Nanobody variants against Bm9891

The target is Bm9891, a protein from the Onchocercidae family of filarial nematodes. The sequence used here may be a single domain of it.

Target sequence: MLYVRKRDEQIYTPLHIIPPSLTGFIQAVVEKFGVESDKISGLFKQCTKGVTVKLDDDMLKHYCNEDTFIIDIEQAQDDPSCCTVTLIELPPTHFSQAT

The binder is a nanobody of 118 residues.

Starting sequence: QVQLVETGGGLVQPGGSLKLSCAASGSTSSLDVMGWYRQAPGKQRELVATMLGGIILRSEDSVKGRFTISRDNAKNTVYLQMNSLKPEDTAVYYCNAKDLGTPHGHYWGQGTQVTVSS

Predicted structure:
Amino acid sequence: MLYVRKRDEQIYTPLHIIPPSLTGFIQAVVEKFGVESDKISGLFKQCTKGVTVKLDDDMLKHYCNEDTFIIDIEQAQDDPSCCTVTLIELPPTHFSQAT
Amino acid sequence: QVQLVETGGGLVQPGGSLKLSCAASGSTSSLDVMGWYRQAPGKQRELVATMLGGIILRSEDSVKGRFTISRDNAKNTVYLQMNSLKPEDTAVYYCNAKDLGTPHGHYWGQGTQVTVSS
């Protein structure tokens, strides 16, 4: 289980990813946010330094330990009938302790 | 670049069977989603079935029990076994693949014609 919020929301919502995999993630996003599975054309994670990487099964196994993200569901630029889903990593509240 | 090549289309009588194949080639290291769409004359392209890895992600109700999607991930190849074919299955069948790790990783084949006619 991980926690997500949209950028303009303050309260996080649990996302139950069962199994902890890309398939489970897609199903959870479909159910929570009402997108269609065949309309998802990209799955990404954005790190705190702005690097964007592909989501994979191993990341999802790791993140399903109550980690928190902003979830960004955006229309794909190449195909407006599709969307991309990005988990955006937030700086920790104690970021100043990482010198 | 990824290129998708469909094979196995053709003319078949009602109640007949065909097996479509779609092989992906090119520089991609991984295609996450592969599947089949179809477009009948004068209609919009519609989903038939898709797989993520080895798992069926979606299959349309109108083809359930008659069409079976399968995949060989090692060969980057997806198949569609079509049984009990009906005239309404007549369409161009398009292979589709997505690399979910790139913003432009959405690919279409040129299509293969399936015609069900007596």

The site on the target spans helical residues, including Leu22, Ile26 and Asp38, strand residues, including Gly42 to Phe44 and Lys54, and loop residues, including Ile40, Ser41, Asp78 and Asp79. Numbering runs sequentially along each chain and follows no antibody scheme. All structures and binding effects described here are computed, and none has been measured. Edits always refer to the binder, and each variant is compared with the template, the best design up to that point.

1. What does p.Arg58Lys do in CDR2? Predicted affinity increases. The binder's arginine forms a salt bridge with target Asp38, and lysine keeps that bridge. Both offer a positive charge to an acidic partner, so the contacts do not explain the preference for the slimmer lysine. This variant becomes the template.

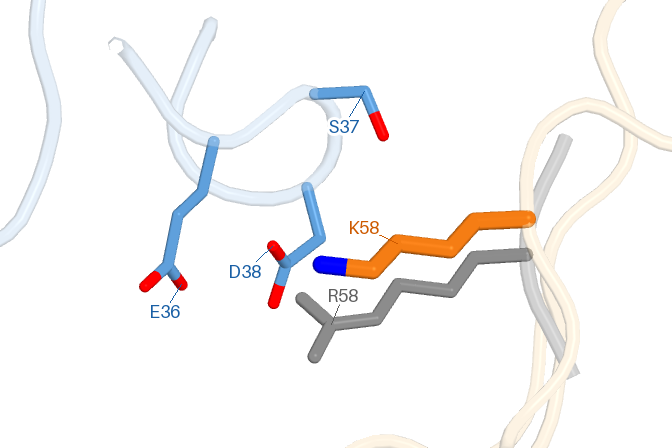
The edit p.Arg58Lys beside target Glu36, Ser37 and Asp38, with the old side chain gray, the new one orange and target residues blue. These views use one predicted model apiece and draw its polar contacts as dashes; some don't hold up in repeat predictions, and the text doesn't count them.

2. How does p.Asp32Asn + p.Leu100Met fare? It is expected to be a much weaker binder. In the template, CDR1 Asp32 forms a salt bridge with target Lys54, while CDR3 Leu100 rests on target Ser41, Gly42 and Leu43 and makes a backbone hydrogen bond with Leu43. The variant has no reliable modelled placement. Neutralizing Asp32 is a plausible cause, but the methionine may also contribute. Neither edit is kept.

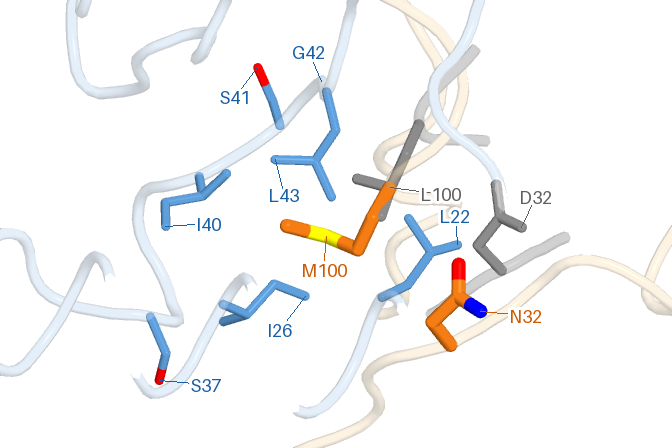
The edits p.Asp32Asn + p.Leu100Met, with target residues including Leu22, Ser41, Gly42 and Leu43.

3. What follows from p.Asp32Val + p.Thr102Ser? Predicted affinity decreases sharply, and the binder's position becomes uncertain. Valine cannot replace the salt bridge to target Lys54, whereas CDR3 Thr102 only grazes target Ser41 and Phe44 in the template. Suspicion therefore falls on the lost charge, without proof. The template stands.

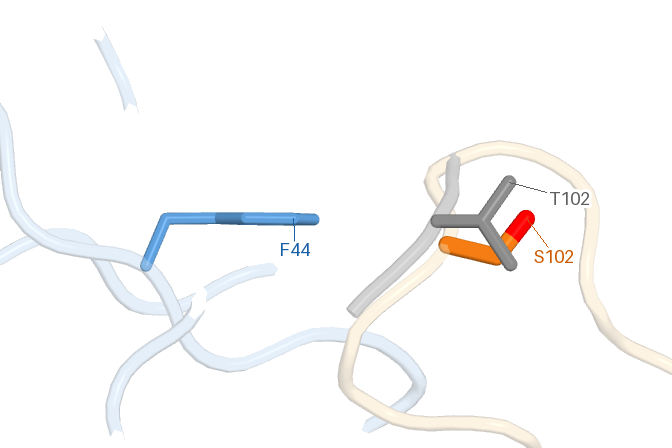
The edit p.Thr102Ser near target Phe44.

4. Does p.Val33Thr matter in CDR1? It is expected to make little difference. Neither side chain holds a lasting contact with the target, and threonine has nearly the shape of valine, which may be why it is tolerated. The edit is not adopted here.

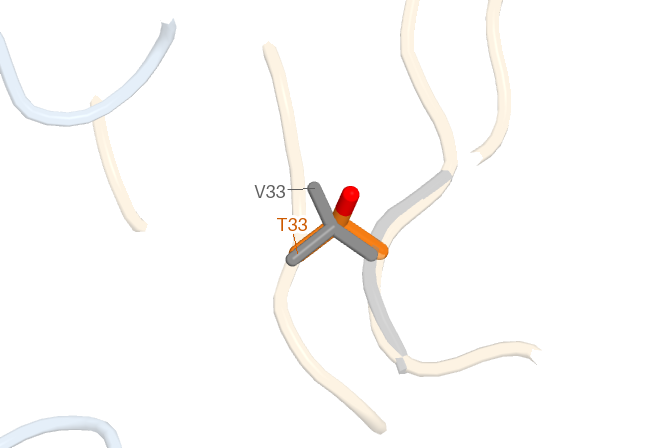
The edit p.Val33Thr, with no target residue near enough to draw.

5. What about p.Val33Thr + p.Leu100Phe + p.His106Asn? The combination is expected to help. Phe100 preserves leucine's contacts, including the backbone hydrogen bond, and also reaches target Ile26 and Ile40. CDR3 Asn106 hydrogen-bonds to target Asp79 as histidine did, Thr33 stays off the interface, and binder Lys58 now also presses against target Asp38. A larger hydrophobic side chain meeting the isoleucines is the likeliest benefit, though that edit is not tested alone. All three enter the template.

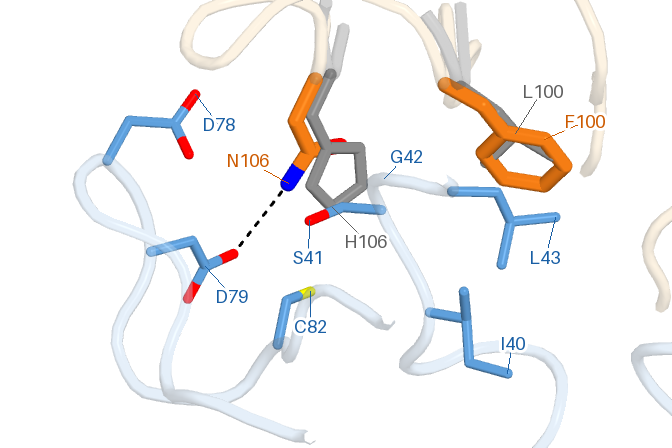
The edits p.Leu100Phe + p.His106Asn, with target Ile40 to Leu43, Asp78, Asp79 and Cys82.

6. How does p.Ser30Glu + p.Asp32Tyr + p.Asp99Val compare? It is expected to hurt badly. In the template, CDR1 Asp32 and CDR3 Asp99 both form salt bridges with target Lys54, which CDR1 Ser30 just brushes. The variant removes both aspartates and yields no dependable complex. The added glutamate apparently cannot make up for them, so placement of the charge may matter. The edits are dropped.

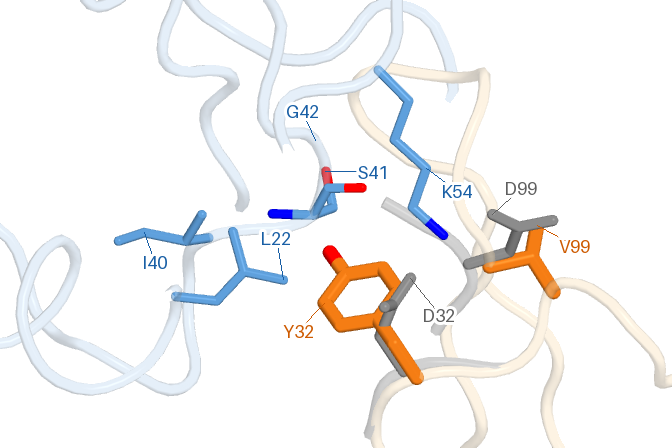
The edits p.Asp32Tyr + p.Asp99Val laid onto the template's pose, with target Leu22, Ile40 to Gly42 and Lys54.

7. What is the effect of p.Gly105Ser in CDR3? Predicted affinity falls steeply. Glycine has no stable target contact, and serine only skims target Asp78. Elsewhere, binder Leu57 gains contact with target Ile26, while Lys58 loses its packing against target Asp38. These shifts hardly explain so large a drop; the loop may need a backbone shape that glycine adopts more easily. Gly105 stays.

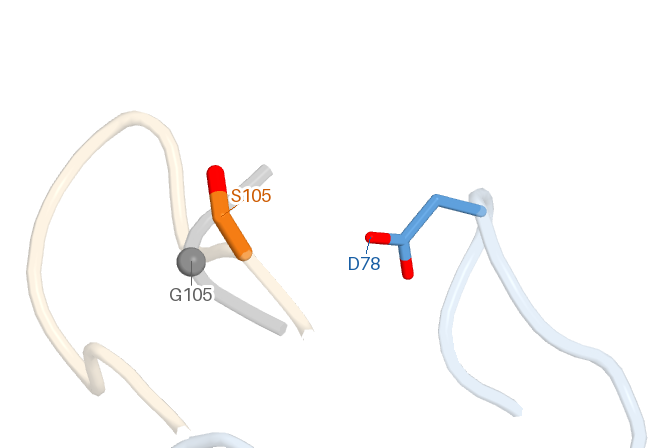
The edit p.Gly105Ser beside target Asp78.

8. What happens with p.Lys98Val in CDR3? The variant is expected to be a far weaker binder. Lysine lies against target Ser41 and hydrogen-bonds to the backbone of target Asp38. Valine keeps the Ser41 contact but loses the bond. Binder Lys58 also stops packing on Asp38, and Asn106 loses its hydrogen bond to target Asp79. The position seems to need a long side chain with a donor at its tip, and Lys98 is retained.

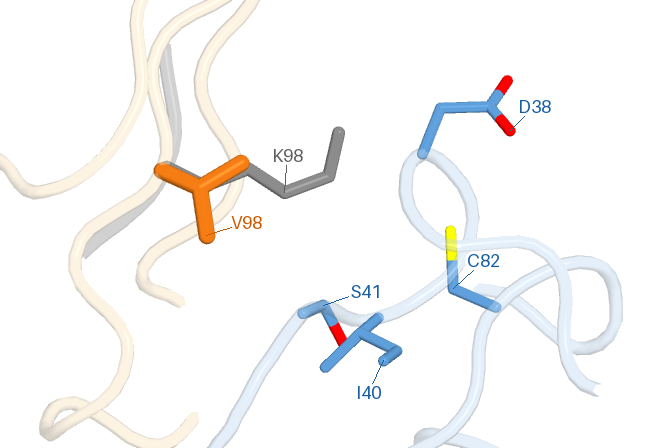
The edit p.Lys98Val, with target Asp38, Ile40, Ser41 and Cys82.

9. And p.Leu52Gln + p.Lys98Leu? A large decrease in affinity is predicted, with no trustworthy placement on the target. Leucine at 98, like valine, lacks the amine to bond with the target's Asp38 backbone. Meanwhile, CDR2 Leu52, which sits against target Leu22 and Thr23, gives way to a polar side chain. Either edit could be responsible, and both are discarded.

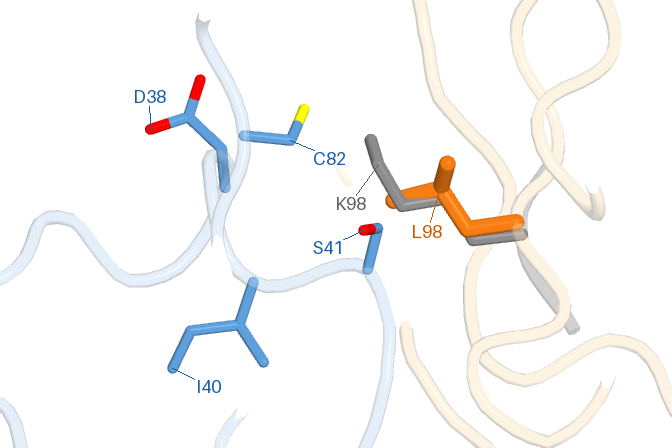
The edit p.Lys98Leu laid onto the template's pose, with target Asp38, Ile40, Ser41 and Cys82.

10. Where does p.Ile56Val + p.Phe100Leu + p.Asn106His lead? It is expected to hurt. CDR2 position 56 makes no sustained contact with either side chain. Leu100 keeps the backbone hydrogen bond but falls short of target Ile26 and Ile40, and His106 merely brushes target Asp79 and Cys82 where asparagine hydrogen-bonded to Asp79. Binder Lys58 also loses packing on target Asp38. The result fits a preference for Phe100 without isolating it, and the template is unchanged.

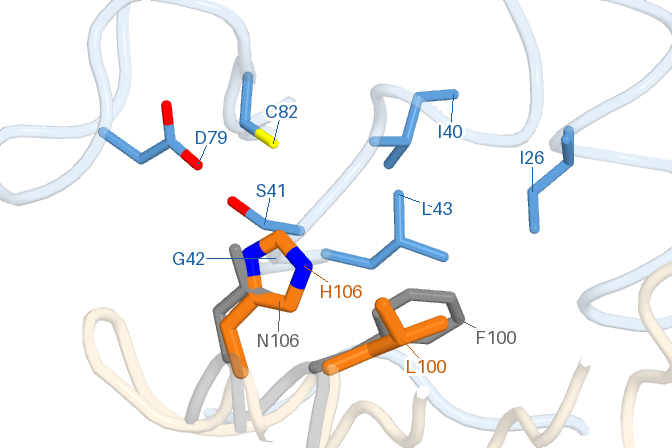
The edits p.Phe100Leu + p.Asn106His, with target Ile26, Ile40 to Leu43, Asp79 and Cys82.

11. What does p.Leu31Ile + p.Lys58Arg + p.Phe100Leu do? Predicted affinity decreases. CDR1 position 31 remains without a steady partner. Arg58 keeps the template's salt bridges to target Glu36 and Asp38 but loses the packing on Asp38, and Leu100 again misses the target's isoleucines. Binder Leu52 and Leu57 also lose touch with target Thr23 and Ser37, respectively. Both reversions may contribute, and none of the edits is carried forward.

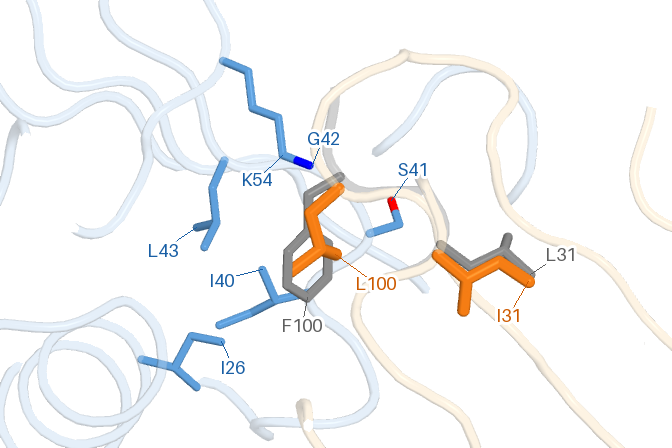
The edits p.Leu31Ile + p.Phe100Leu, with target Ile26, Ile40 to Leu43 and Lys54.

12. How does p.Gly101Asp fare in CDR3? It is expected to hurt considerably. Glycine makes only glancing contact with target Phe44 and Lys54. Aspartate forms a salt bridge with Lys54, but binder Asp99 loses its own, Phe100 leaves target Ile26, and Lys58 loses packing on target Asp38. Binder Leu57 picks up Ile26 instead. The new bridge thus replaces an existing one, perhaps while distorting the loop. Glycine is kept.

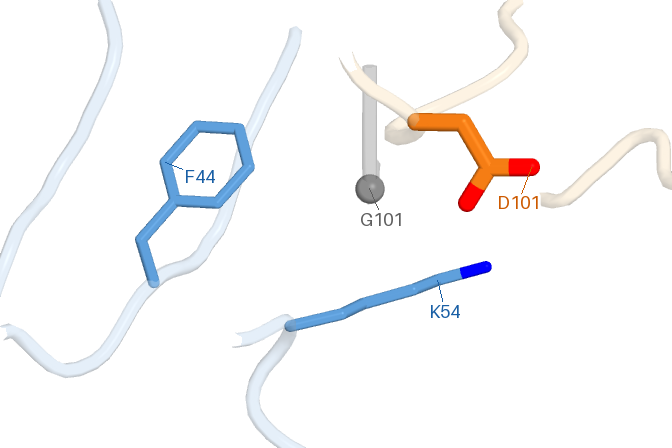
The edit p.Gly101Asp near target Phe44 and Lys54.

13. What comes of p.Ile55Thr in CDR2? Predicted affinity is essentially unchanged. Both side chains only graze target Thr23, suggesting that this peripheral position can accept a more polar residue. Binder Lys58 and Phe100 lose packing on target Asp38 and Ile40, respectively, at no evident cost, so not every lost contact matters. The template keeps Ile55.

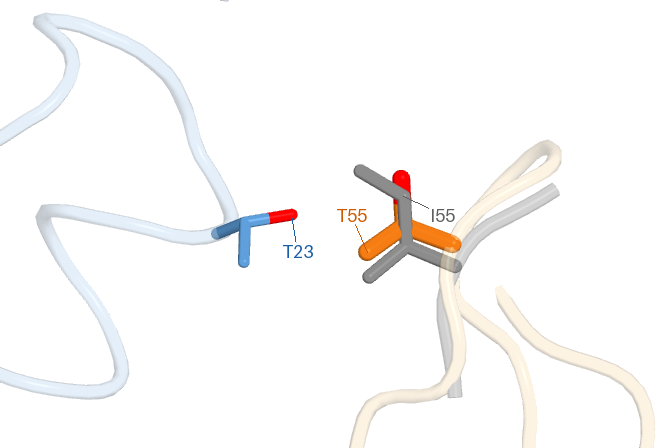
The edit p.Ile55Thr beside target Thr23.

14. How does p.Lys58Arg + p.Thr102Tyr + p.His104Lys compare? A much weaker binder is expected. CDR3 Lys104 forms a salt bridge with target Asp78, which histidine only brushes in this template, and lies against target Phe44 and Thr84. Binder Leu57 also gains target Ile26. However, Tyr102 finds no steady partner, Arg58 bridges to target Asp38 but not Glu36, and binder Asp99 loses its bridge to target Lys54. The gains apparently fail to offset the disruption, which cannot be assigned to one edit. All are set aside.

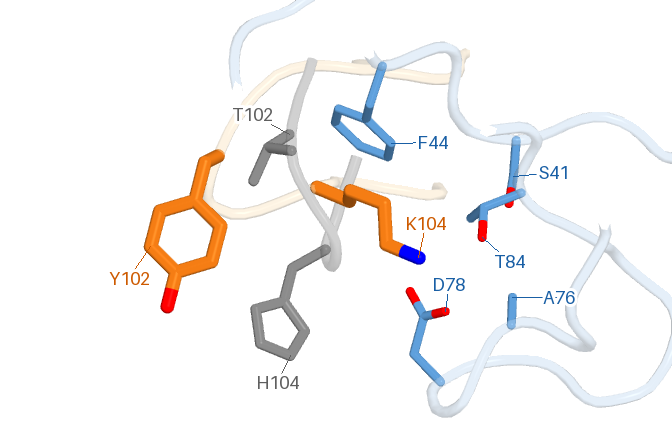
The edits p.Thr102Tyr + p.His104Lys, with target Ser41, Phe44, Ala76, Asp78 and Thr84.

15. What is the result of p.Leu52Glu + p.Asp99Asn + p.Phe100Tyr? Predicted affinity drops greatly, and no convincing arrangement emerges. The edits put a charge where leucine met target Leu22, neutralize a partner of target Lys54, and add a hydroxyl to the ring beside target Ile26 and Ile40. Each could be unfavorable, but their effects cannot be separated. The template remains.

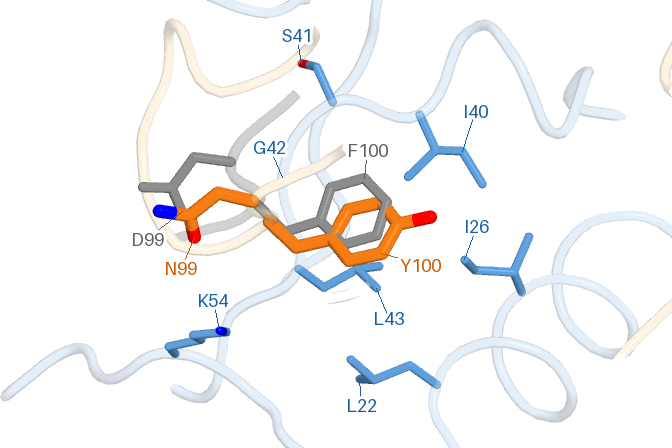
The edits p.Asp99Asn + p.Phe100Tyr, with target Leu22, Ile26, Ile40 to Leu43 and Lys54.

16. What about p.Ile55Ser + p.Phe100Lys + p.Gly101Glu? The set is expected to hurt severely, and its binding position is unresolved. Lysine brings a charge to the hydrophobic patch that Phe100 covered, and glutamate replaces a glycine where aspartate already fared poorly. These seem likelier causes than the edit at peripheral position 55. None is retained.

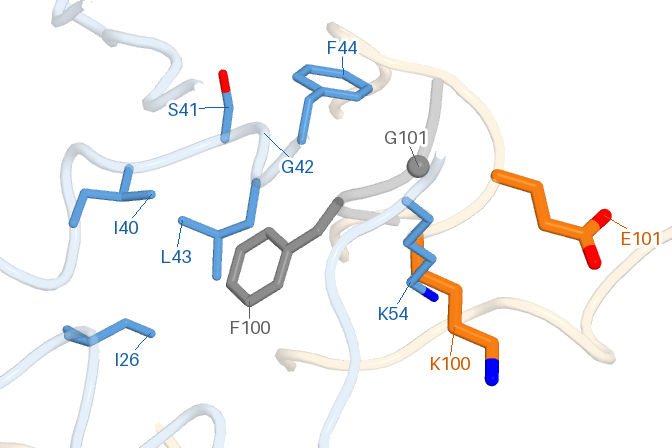
The edits p.Phe100Lys + p.Gly101Glu laid onto the template's pose, with target Ile26, Ile40 to Phe44 and Lys54.

17. What does p.Thr102Asn + p.Pro103Tyr do in CDR3? The variant is expected to be a stronger binder. Asn102 skims target Ser41 and Phe44 as threonine did. Proline only grazed target Asp78, whereas Tyr103 settles against target Phe44. This pairing of aromatic rings plausibly outweighs the loss of binder Asp99's bridge to target Lys54 and Lys58's packing on target Asp38, though Asn102 may share the credit. Both edits join the template.

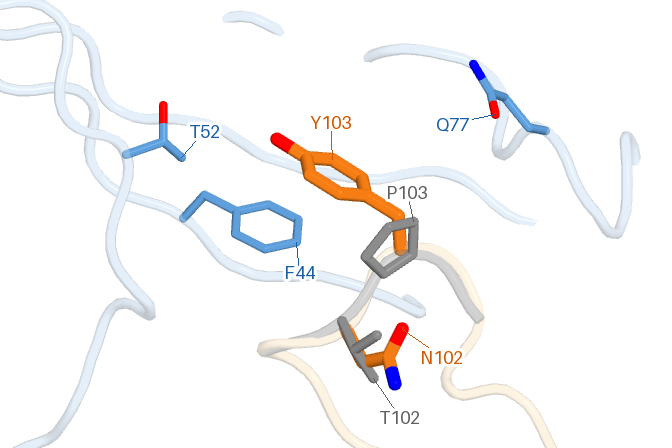
The edits p.Thr102Asn + p.Pro103Tyr, with target Phe44, Thr52 and Gln77.

18. What is the effect of p.Asp32Phe in CDR1? Predicted affinity decreases sharply. The salt bridge to target Lys54 disappears, and the ring lies against target Leu22, which binder Leu52 no longer contacts. Binder His104 also loses the hydrogen bond and packing it makes with target Asp78 in this template. This lone edit supports the inference from the asparagine, valine and tyrosine variants that position 32 needs its negative charge, although bulk may add to the cost. Asp32 stays.

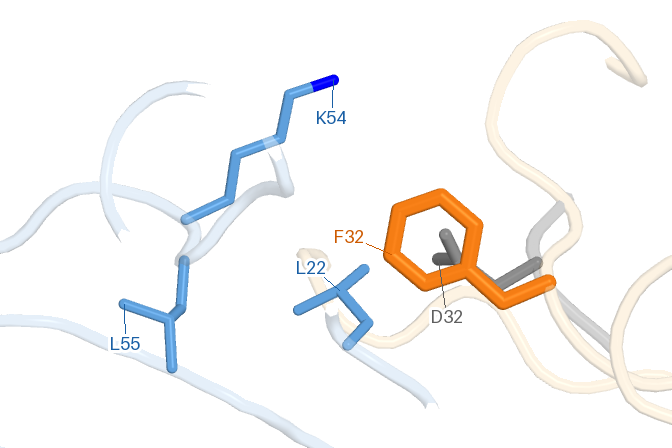
The edit p.Asp32Phe, with target Leu22, Lys54 and Leu55.

19. How does p.Asn102Ser + p.Tyr103Pro + p.Asn106His fare? It is expected to be a weaker binder. His106 hydrogen-bonds to target Asp79, which asparagine only brushes in this template, and binder Asp99 regains its bridge to target Lys54. But Ser102 has no lasting contact, and Pro103 gives up target Phe44 for a light touch on target Asp78. The aromatic contact may be worth more than the recovered polar ones. The edits are not adopted.

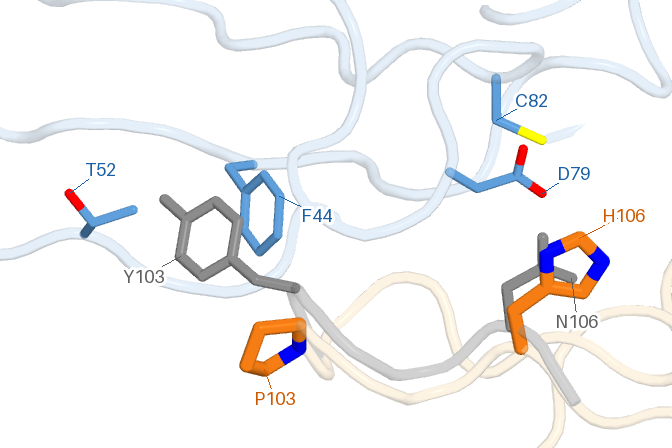
The edits p.Tyr103Pro + p.Asn106His, with target Phe44, Thr52, Asp79 and Cys82.

The best design overall is variant 17, which carries p.Val33Thr + p.Arg58Lys + p.Leu100Phe + p.Thr102Asn + p.Pro103Tyr + p.His106Asn relative to the start. It is expected to be a much stronger binder than the starting nanobody, and its interface is modelled with confidence.

Final sequence: QVQLVETGGGLVQPGGSLKLSCAASGSTSSLDTMGWYRQAPGKQRELVATMLGGIILKSEDSVKGRFTISRDNAKNTVYLQMNSLKPEDTAVYYCNAKDFGNYHGNYWGQGTQVTVSS

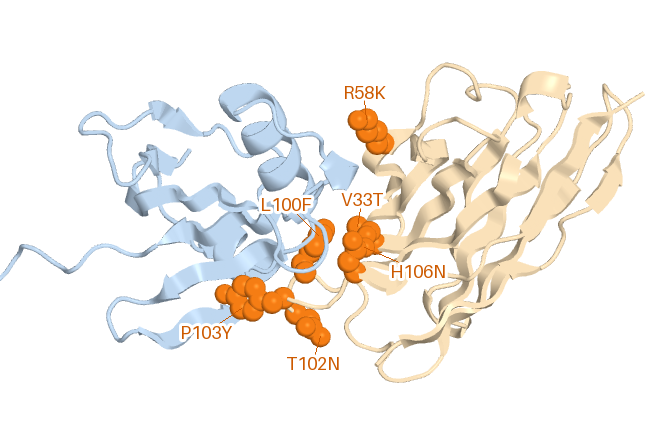
The whole final complex, with the target pale blue, the binder pale orange and side chains that differ from the start as orange spheres.

The predictions favor a binder with aromatic side chains in CDR3: Phe100 over the target's Ile26 and Ile40 to Leu43, with a backbone hydrogen bond to Leu43, and Tyr103 against target Phe44. Both arrived alongside other edits, so their individual value is inferred. Around them, the predictions favor an acidic Asp32 facing target Lys54, a long hydrogen-bond donor in Lys98 reaching the target's Asp38 backbone, and lysine over arginine at 58, beside target Glu36 and Asp38.

The modelled interface also includes binder Leu52 on target Leu22 and Thr23, Leu57 on target Ser37, and His104 hydrogen-bonded to target Asp78. Framework Tyr37 hydrogen-bonds to target Asp38 and framework Leu47 rests against it, though neither was varied. Binder positions 33 and 55 appear to tolerate threonine.

The predictions argue against removing the charge at 32, putting a hydrophobic residue at 98, or replacing the glycines at 101 and 105. With less certainty, they disfavor polar or charged replacements at 52 and 100. A new salt bridge is no assurance of higher predicted affinity when it comes at the expense of contacts the binder already makes.